# Mutations in a nanobody designed against a bacterial nucleotidyltransferase

The target is a bacterial nucleotidyltransferase, possibly a single domain of it.

Target sequence: MMTQRTIVAALNGKRAYMHEQFGVKKLALFGSFAAGTAGKSSDVDLIIEFDRPIGLKFMRLAEYLEKLLGRKVDVLTPDGLKGIRTKTAADSIRKGLKYV

Starting nanobody, numbered sequentially along the chain: EVQLVESGGGVVQPGGSLRLSCAASGFTLSSSPMYWYRQAAGIERELIAYITKYGYIAYVDSVKGRFTISRDNSENTMYLQMNSLRAEDTGLYYCARKGDSQSNASTKPEDMAHWGQGTLVTVSS

The two are predicted to dock like this:
Amino acid sequence: MMTQRTIVAALNGKRAYMHEQFGVKKLALFGSFAAGTAGKSSDVDLIIEFDRPIGLKFMRLAEYLEKLLGRKVDVLTPDGLKGIRTKTAADSIRKGLKYV
Amino acid sequence: EVQLVESGGGVVQPGGSLRLSCAASGFTLSSSPMYWYRQAAGIERELIAYITKYGYIAYVDSVKGRFTISRDNSENTMYLQMNSLRAEDTGLYYCARKGDSQSNASTKPEDMAHWGQGTLVTVSS
């Protein structure tokens, strides 16, 4: 069963690769896996900060993460977080981050 | 029933602008990646832009800087603002939604489960 700990371990094991290939600078888990409420069908929610814009390579990174974690992955960026209009939702994400 | 309806196509001169709309029904537009494709005569559909569930946007190089994708979640509608149009932008423009079982990273036309009927853009002098 995929858990917060196994996700974090898998991501940590690939930090150097993701940095070199995709520019991943910072990486954190949020959503149901960060809160410990994930079910069998939960997607993995990640916030990712990049060293520079990566354009279409973003989809290659998303595909890589889905293969690594064996689940669908949804990626938020710091800019996307700033665009969340509901303060309660944005604050909940910020408070619940589990950095990798 | 998922439906996608494109509108806003037309005939413009080179250098002109158009704004395309993709009205979605049967699902929440922000719950899924959404895509713009175009198809010139005799050519396969090509991806031109996409927006992910959480709002990451990317463009192919040929439209970058000229086209802007956006969405209005209260209207359940995605937009494509097309500026500085060129003759080679002529084609049928489609919005698309991937199949629910497909990867959130899918960009292949065959992975799309829902397409609109398309809206024609003609750029001619």
């Amino acid at each position: 069963m995929m858990t917060q700990r196994t996700i974090v371990a898998a991501l940590n094991g690939k930090r150097a690769y993701m940095h070199e290939q995709f520019g991943v600078k910072k990486l954190a888990l949020f959503g149901s896996f960060a809160a410990g409420t994930a079910g069998k069908s939960s997607d993995v929610d990640l916030i990712i900060e990049f060293d520079r814009p990566i354009g279409l390579k973003f989809m290659r990174l998303a595909e890589y993460l889905e293969k690594l974690l064996g689940r669908k992955v949804d990626v938020l960026t710091p800019d996307g977080l700033k665009g969340i209009r509901t303060k309660t939702a944005a604050d909940s994400i910020r408070k619940g981050l589990k950095y990798v | 029933e998922v439906q996608l309806v494109e509108s806003g196509g037309g005939v413009v001169q080179p250098g002109g602008s158009l704004r395309l709309s993709c009205a979605a029904s049967g699902f929440t537009l922000s719950s899924s990646p959404m895509y713009w494709y175009r198809q010139a005569a005799g050519i396969e559909r090509e991806l031109i832009a996409y927006i992910t569930k959480y709002g990451y946007i990317a463009y192919v190089d040929s439209v970058k800087g000229r086209f802007t994708i956006s969405r209005d979640n209260s209207e359940n509608t995605m937009y494509l603002q097309m500026n500085s149009l060129r003759a080679e932008d002529t084609g049928l423009y489609y919005c698309a939604r991937k199949g629910d079982s497909q990867s959130n990273a899918s960009t292949k036309p065959e992975d799309m489960a829902h397409w609109g009927q398309g809206t024609l853009v003609t750029v001619s002098s």

None of these binders has been made or assayed, and all structures and binding effects are computed.

Round 1. The starting nanobody serves as the template, the best design so far. Its CDR3 residue S101, which only grazes the target's K72, receives the mutation S101Q. There is reason to expect that this makes binding neither stronger nor weaker. The glutamine finds no lasting partner on the target, which suggests that this side chain contributes little, and the template keeps S101.

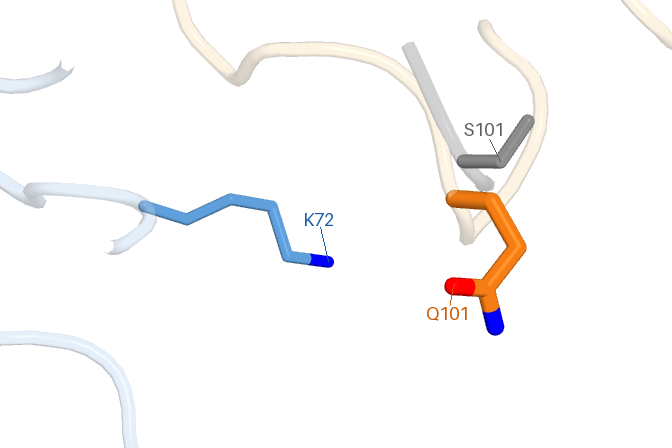
S101Q beside the target's K72, with the old side chain in gray, the new one in orange and the target in blue. Dashes in these pictures mark polar contacts in a single prediction; the text follows the consensus of the predictions, so the two can differ.

Round 2. D100W replaces a CDR3 aspartate whose backbone forms a hydrogen bond with the target's K72. The predicted interaction loses strength against the template. The variant cannot be placed reliably on the target, so its contacts are unknown. A bulky indole may disturb the loop, and it also removes a negative charge near the target's lysine. D100 stays.

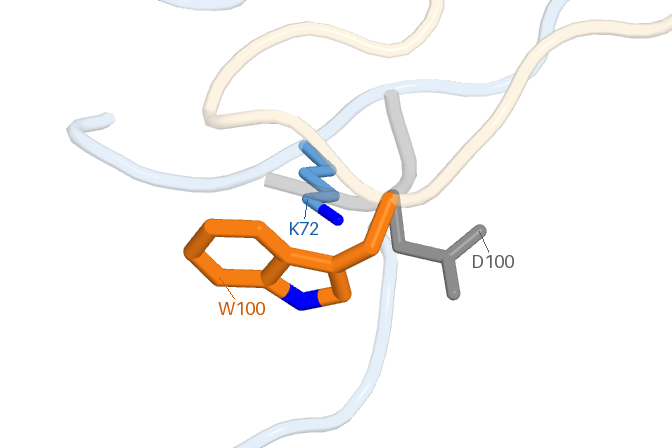
D100W with the target's K72.

Round 3. N104 in CDR3 rests against the target's K72 and hydrogen-bonds to its D74 and the backbone of its V73, while the asparagine's own backbone bonds to the target's E66. The mutation N104D deserves a look, because it is predicted to impair binding severely. No dependable model of the complex emerges. Aspartate has nearly the shape of asparagine, so the likely cause is chemical: an amide that can donate hydrogen bonds becomes a negative charge beside the acidic D74. The mutation is dropped.

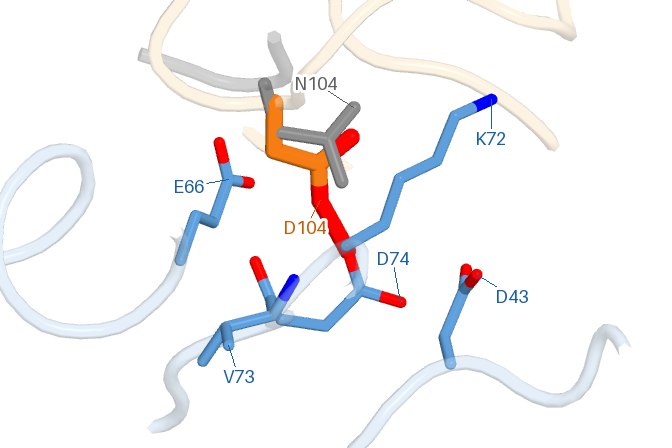
N104D among the target's D43, E66, K72, V73 and D74.

Round 4. N104Y puts an aromatic ring in place of the same asparagine, the partner of the target's E66, K72, V73 and D74. With this mutation, the target is expected to find the nanobody a far looser partner. The bound arrangement is uncertain, but tyrosine is probably too long to set its hydroxyl where the compact amide makes its bonds. The template is unchanged.

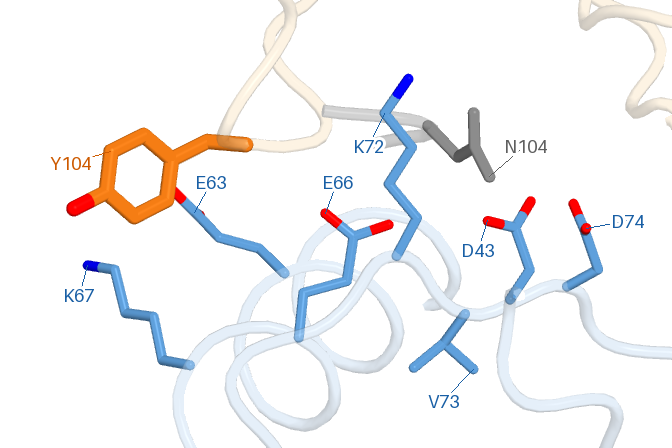
N104Y laid onto the earlier design's pose, near target residues that include D43, E66, K72 and D74.

Round 5. Y56L and S103K are introduced together. Y56 in CDR2 lies against the target's F58 and hydrogen-bonds to the backbone of its G55, while S103 in CDR3 bonds to the target's E66. There is reason to expect much weaker binding from the pair. Neither new side chain can be located with confidence. Each mutation removes a hydroxyl from a hydrogen-bonding position, so either could contribute to the loss, and neither is kept.

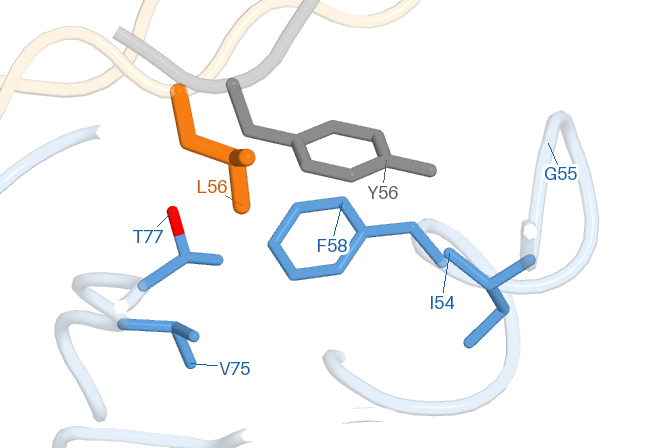
Y56L with the target's I54, G55, F58, V75 and T77.

Round 6. T52Y and Y54H both alter CDR2. T52 touches the target's F58, and Y54 nestles among the target's F30, D45, D74, V75 and L76, with a hydrogen bond to D45. The modelled interaction is weaker than the template's, and its geometry is unresolved. Histidine may fall short of D45, or the new tyrosine may crowd F58, but the two effects cannot be separated. Both mutations are set aside.

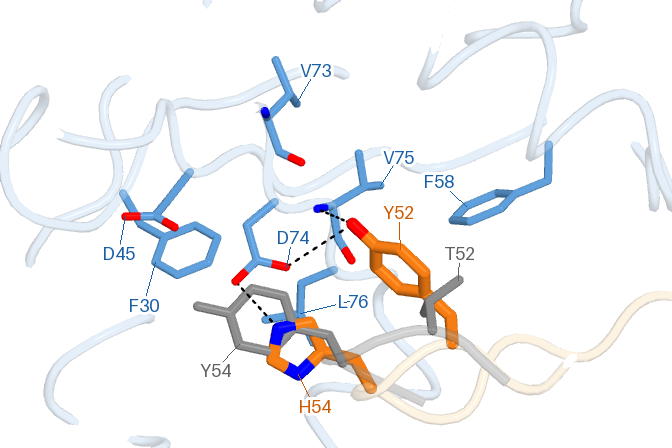
Y54H and T52Y with target residues that include F30, D45, F58 and D74.

Round 7. Y56S, made alone, removes the CDR2 ring that meets the target's F58 and bonds to the backbone of its G55. It merits attention because computed binding falls sharply. No trustworthy placement is found for the variant. Serine retains a hydroxyl, so the result suggests that this group needs the ring, both for reach and for a surface to lay against F58. Y56 remains.

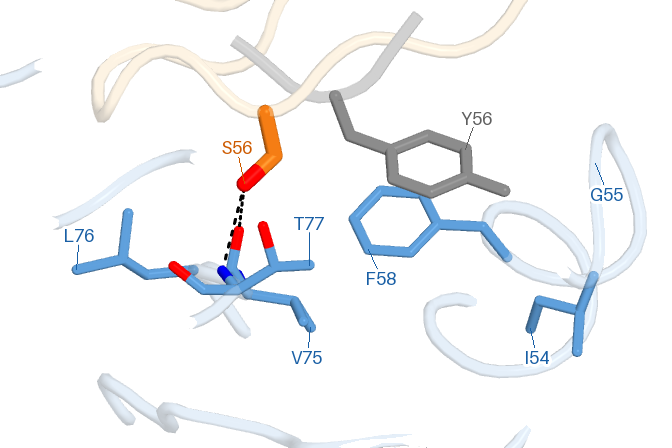
Y56S with the target's I54, G55, F58, V75, L76 and T77.

Round 8. A105L enlarges a CDR3 alanine that sits against A62 and E63 on a target helix. If leucine is built in here, the target is predicted to find the nanobody a much looser partner. The new contacts cannot be assigned. A branched, wholly nonpolar side chain may fit badly so close to the helix and its acidic residues. The template keeps its alanine.

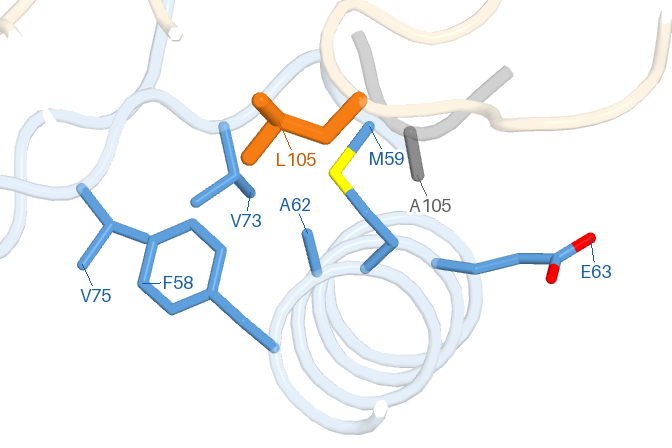
A105L with target residues that include M59, A62, E63 and V73.

Round 9. N104H returns to the CDR3 asparagine that links the target's E66 with its K72, V73 and D74. There is reason to expect that histidine weakens binding. The model does not settle on a bound position. Histidine can donate and accept hydrogen bonds, but its ring presumably presents those groups in a less suitable geometry than the amide does. N104 is retained.

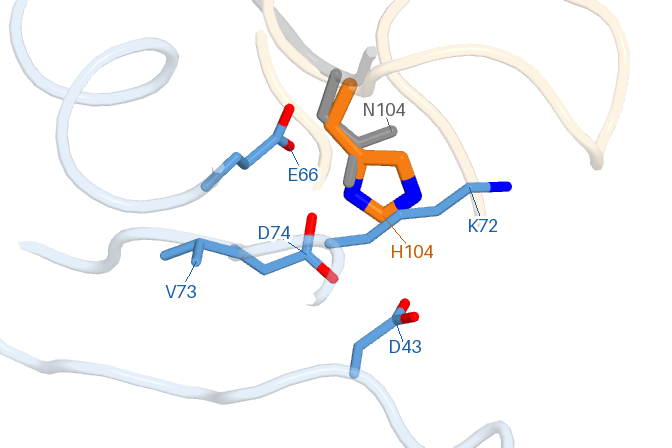
N104H among the target's D43, E66, K72, V73 and D74.

Round 10. A58M lengthens a CDR2 residue that only brushes the target's G55 and L56. In the prediction, the variant's interaction loses strength against the template. Where the methionine would lie is unclear. The light contact made by alanine may leave less free room than a long side chain needs, and the mutation is not carried forward.

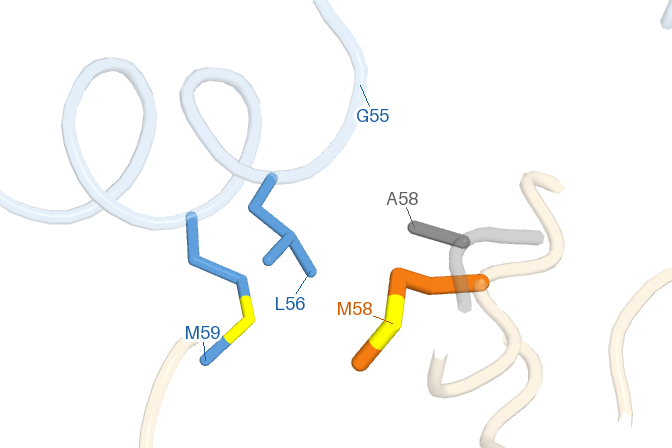
A58M with the target's G55, L56 and M59.

Round 11. K53Y replaces the CDR2 lysine that forms a salt bridge with the target's D74. The mutation is of interest because it impairs predicted binding. Although no reliable structure is obtained, a neutral tyrosine cannot pair its charge with aspartate as lysine does, which is a plausible source of the loss in this template. K53 stays.

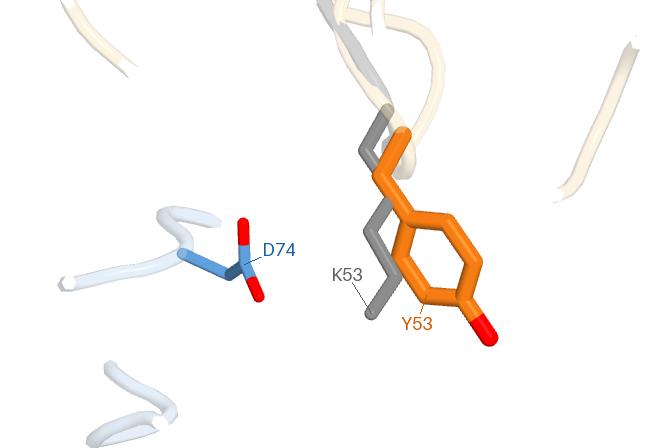
K53Y with the target's D74.

Round 12. Y54L and N104A change CDR2 and CDR3 at once. Y54 bonds to the target's D45 and covers its F30 and the strand from D74 to L76, while N104 engages the target's E66, K72, V73 and D74. With both engineered in, the nanobody is expected to be a looser partner. Its position on the target is in doubt. Neither new side chain can form hydrogen bonds, which may explain the decline without showing how it is shared. Both are discarded.

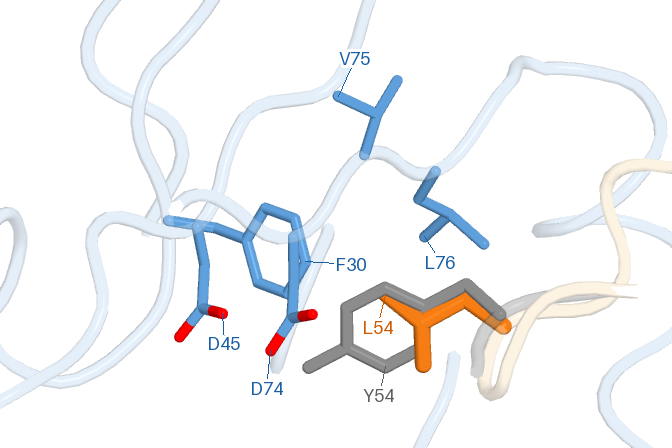
Y54L with the target's F30, D45, D74, V75 and L76.

Round 13. Y50I is combined with A105S. Y50 in CDR2 leans on the target's L56 and M59, and A105 in CDR3 on its A62 and E63. There is reason to expect that the pair makes binding stronger. I50 touches M59, and S105 keeps the neighbours that alanine had. Isoleucine may suit the nonpolar methionine, and serine the acidic part of the helix, but no new contact explains the gain and neither mutation can be credited alone. Both enter the template.

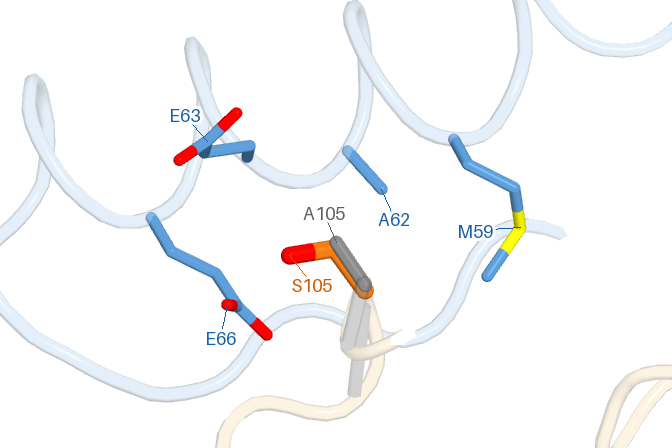
A105S with the target's M59, A62, E63 and E66.

Round 14. S105N changes the newly placed serine, which lies against the target's A62 and E63. The computed interaction gains strength over the template. N105 still touches A62 and now hydrogen-bonds to the target's E66 and the backbone of its V73. Elsewhere, the nanobody's T52 gains contact with the target's M59, its N104 bonds to the target's D43, and the backbone bond to the target's K72 passes from D100 to S101. The amide probably helps by bridging a helix and a strand of the target, which leucine, though similar in size, cannot do through hydrogen bonds. N105 is carried forward.

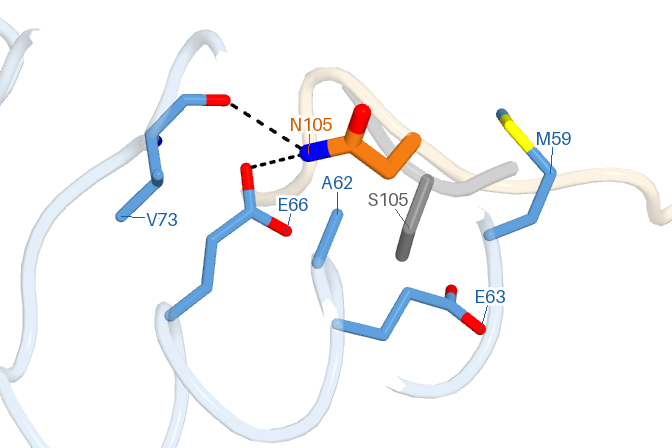
S105N with the target's M59, A62, E63, E66 and V73.

Round 15. N104A is now made alone, in a template where N104 bonds to the target's D43 and D74, rests on its K72 and holds its E66 through the backbone. The mutation is instructive, because it is predicted to impair binding greatly. A104 keeps the backbone bond and touches the target's E63, but the contacts with D43, D74 and K72 disappear, as does the bond from the nanobody's S103 to E66. The asparagine appears both to grip the target and to steady the surrounding loop, and it remains in the template.

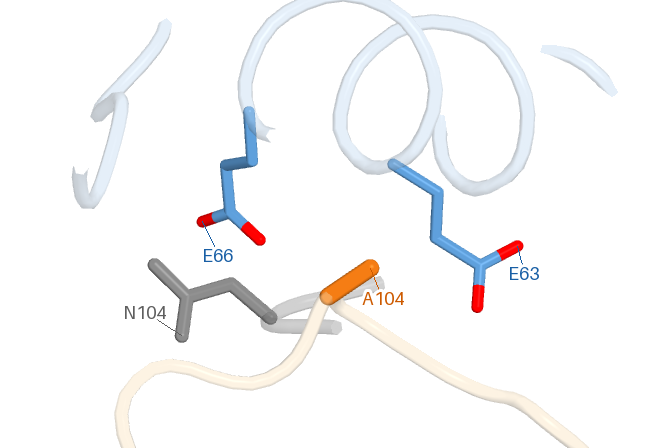
N104A with the target's E63 and E66, the old binder laid onto the new pose.

Round 16. Y35G removes a CDR1 tyrosine that makes only glancing contact with the target's M59. If glycine is put here, the target is expected to find the nanobody a tighter partner. G35 has no stable contact with the target, and the nanobody's I50 loses a contact that it makes in the template with the target's L56. These changes do not explain the gain, though removing the ring might let neighbouring loops settle differently. G35 joins the template.

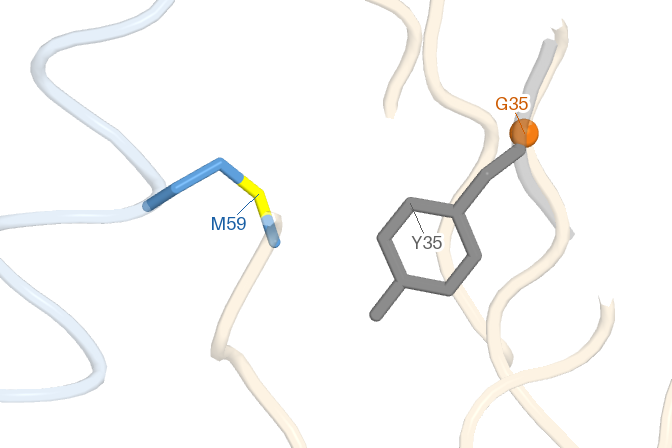
Y35G with the target's M59.

Round 17. K53Y is repeated on the template that now carries G35, I50 and N105, where K53 still forms its salt bridge with the target's D74. This time there is reason to expect about the same binding. Y53 lies against D74, and the nanobody's A58 loses touch with the target's G55. Packing by the ring may offset the lost charge pair, and the contrast with round 11 suggests that the cost depends on the rest of the interface. The template keeps K53.

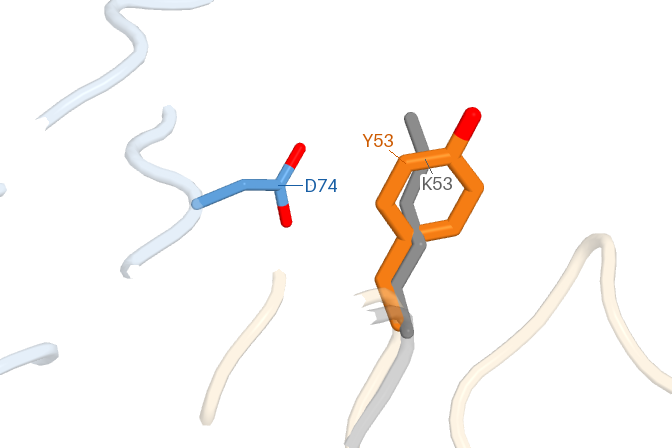
K53Y beside the target's D74.

Round 18. Y56L is made without a companion mutation, replacing the tyrosine that packs against the target's G55 and F58 and bonds to the G55 backbone. The predicted interaction loses a great deal of strength against the template. The leucine touches the target's F58, V75, L76 and T77, but the hydrogen bond is gone. The nanobody's framework residue L47 also parts from the target's L56, and its A58 from G55. Taken with Y56S, this suggests that ring and hydroxyl are needed together to hold this edge of the interface. Y56 is kept.

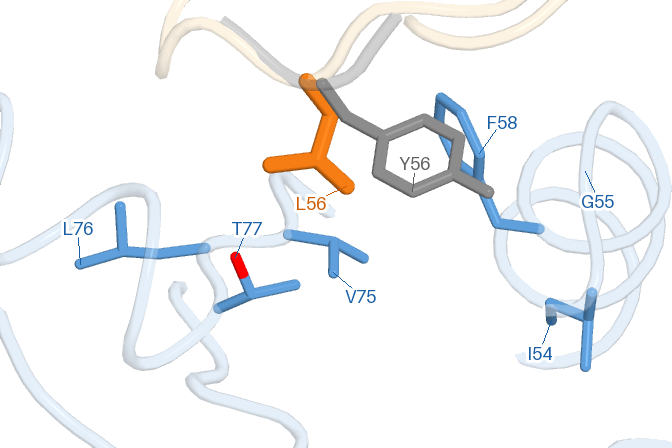
Y56L with the target's I54, G55, F58, V75, L76 and T77.

Round 19. I50F restores an aromatic ring at the CDR2 position where isoleucine contacts the target's M59. It is worth noting because it leaves predicted binding essentially where it was. F50 also meets M59, while the nanobody's A58 loses its contact with the target's G55. Either hydrophobic side chain seems able to cover the flexible methionine, and I50 stays.

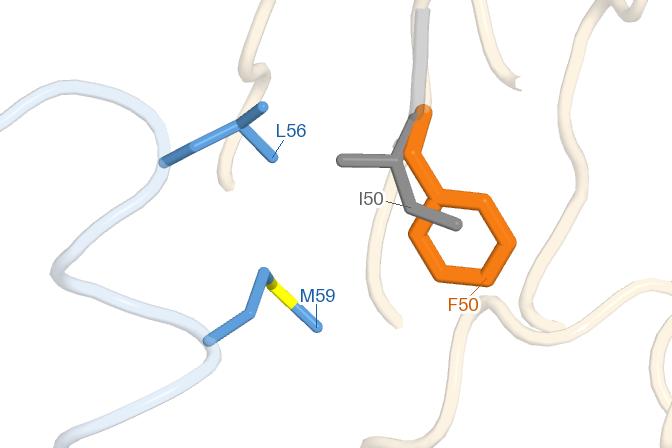
I50F with the target's L56 and M59.

The best design overall is the template from round 16. It carries Y35G, Y50I and A105N, the last reached by way of serine. Its interface is modelled with confidence, and it is predicted to bind far better than the starting nanobody.

Final sequence: EVQLVESGGGVVQPGGSLRLSCAASGFTLSSSPMGWYRQAAGIERELIAIITKYGYIAYVDSVKGRFTISRDNSENTMYLQMNSLRAEDTGLYYCARKGDSQSNNSTKPEDMAHWGQGTLVTVSS

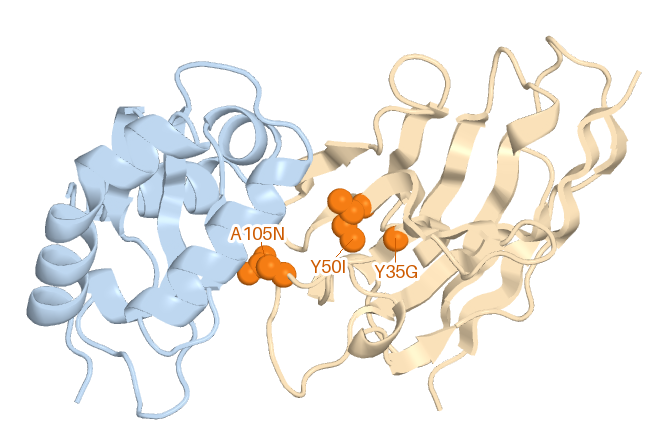
The whole final complex, with the target in pale blue, the binder in pale orange and the side chains that differ from the start as orange spheres.

Against this target, the predictions favor compact, neutral amides at CDR3 positions 104 and 105. N104 bonds to the target's acidic D43 and D74, and N105 ties the target's E66 to the backbone of its V73. Around them, the nanobody's S103 also bonds to E66, and its D100 forms a salt bridge with the target's K72 in the final model. Aspartate, tyrosine, histidine and alanine are all disfavored at 104, as are leucine at 105 and tryptophan at 100.

In CDR2, the predictions favor tyrosine at 56, where neither serine nor leucine replaces its combination of packing and a bond to the target's backbone. Y54 similarly joins nonpolar contact to a hydrogen bond with the target's D45, although it is changed only in pairs and its own contribution is uncertain. Lysine is the safer choice at 53, opposite the target's D74, and alanine is preferred to methionine at 58.

The target's nonpolar L56 and M59 are covered by the nanobody's L47, I50, T52, A58 and T107. Here the predictions accept either isoleucine or phenylalanine at 50, and favor glycine over tyrosine at nearby position 35. Across the interface, they give no reward for simply adding bulk, and favor side chains of the right length to place a hydrogen-bonding group against the target's carboxylates and exposed backbone.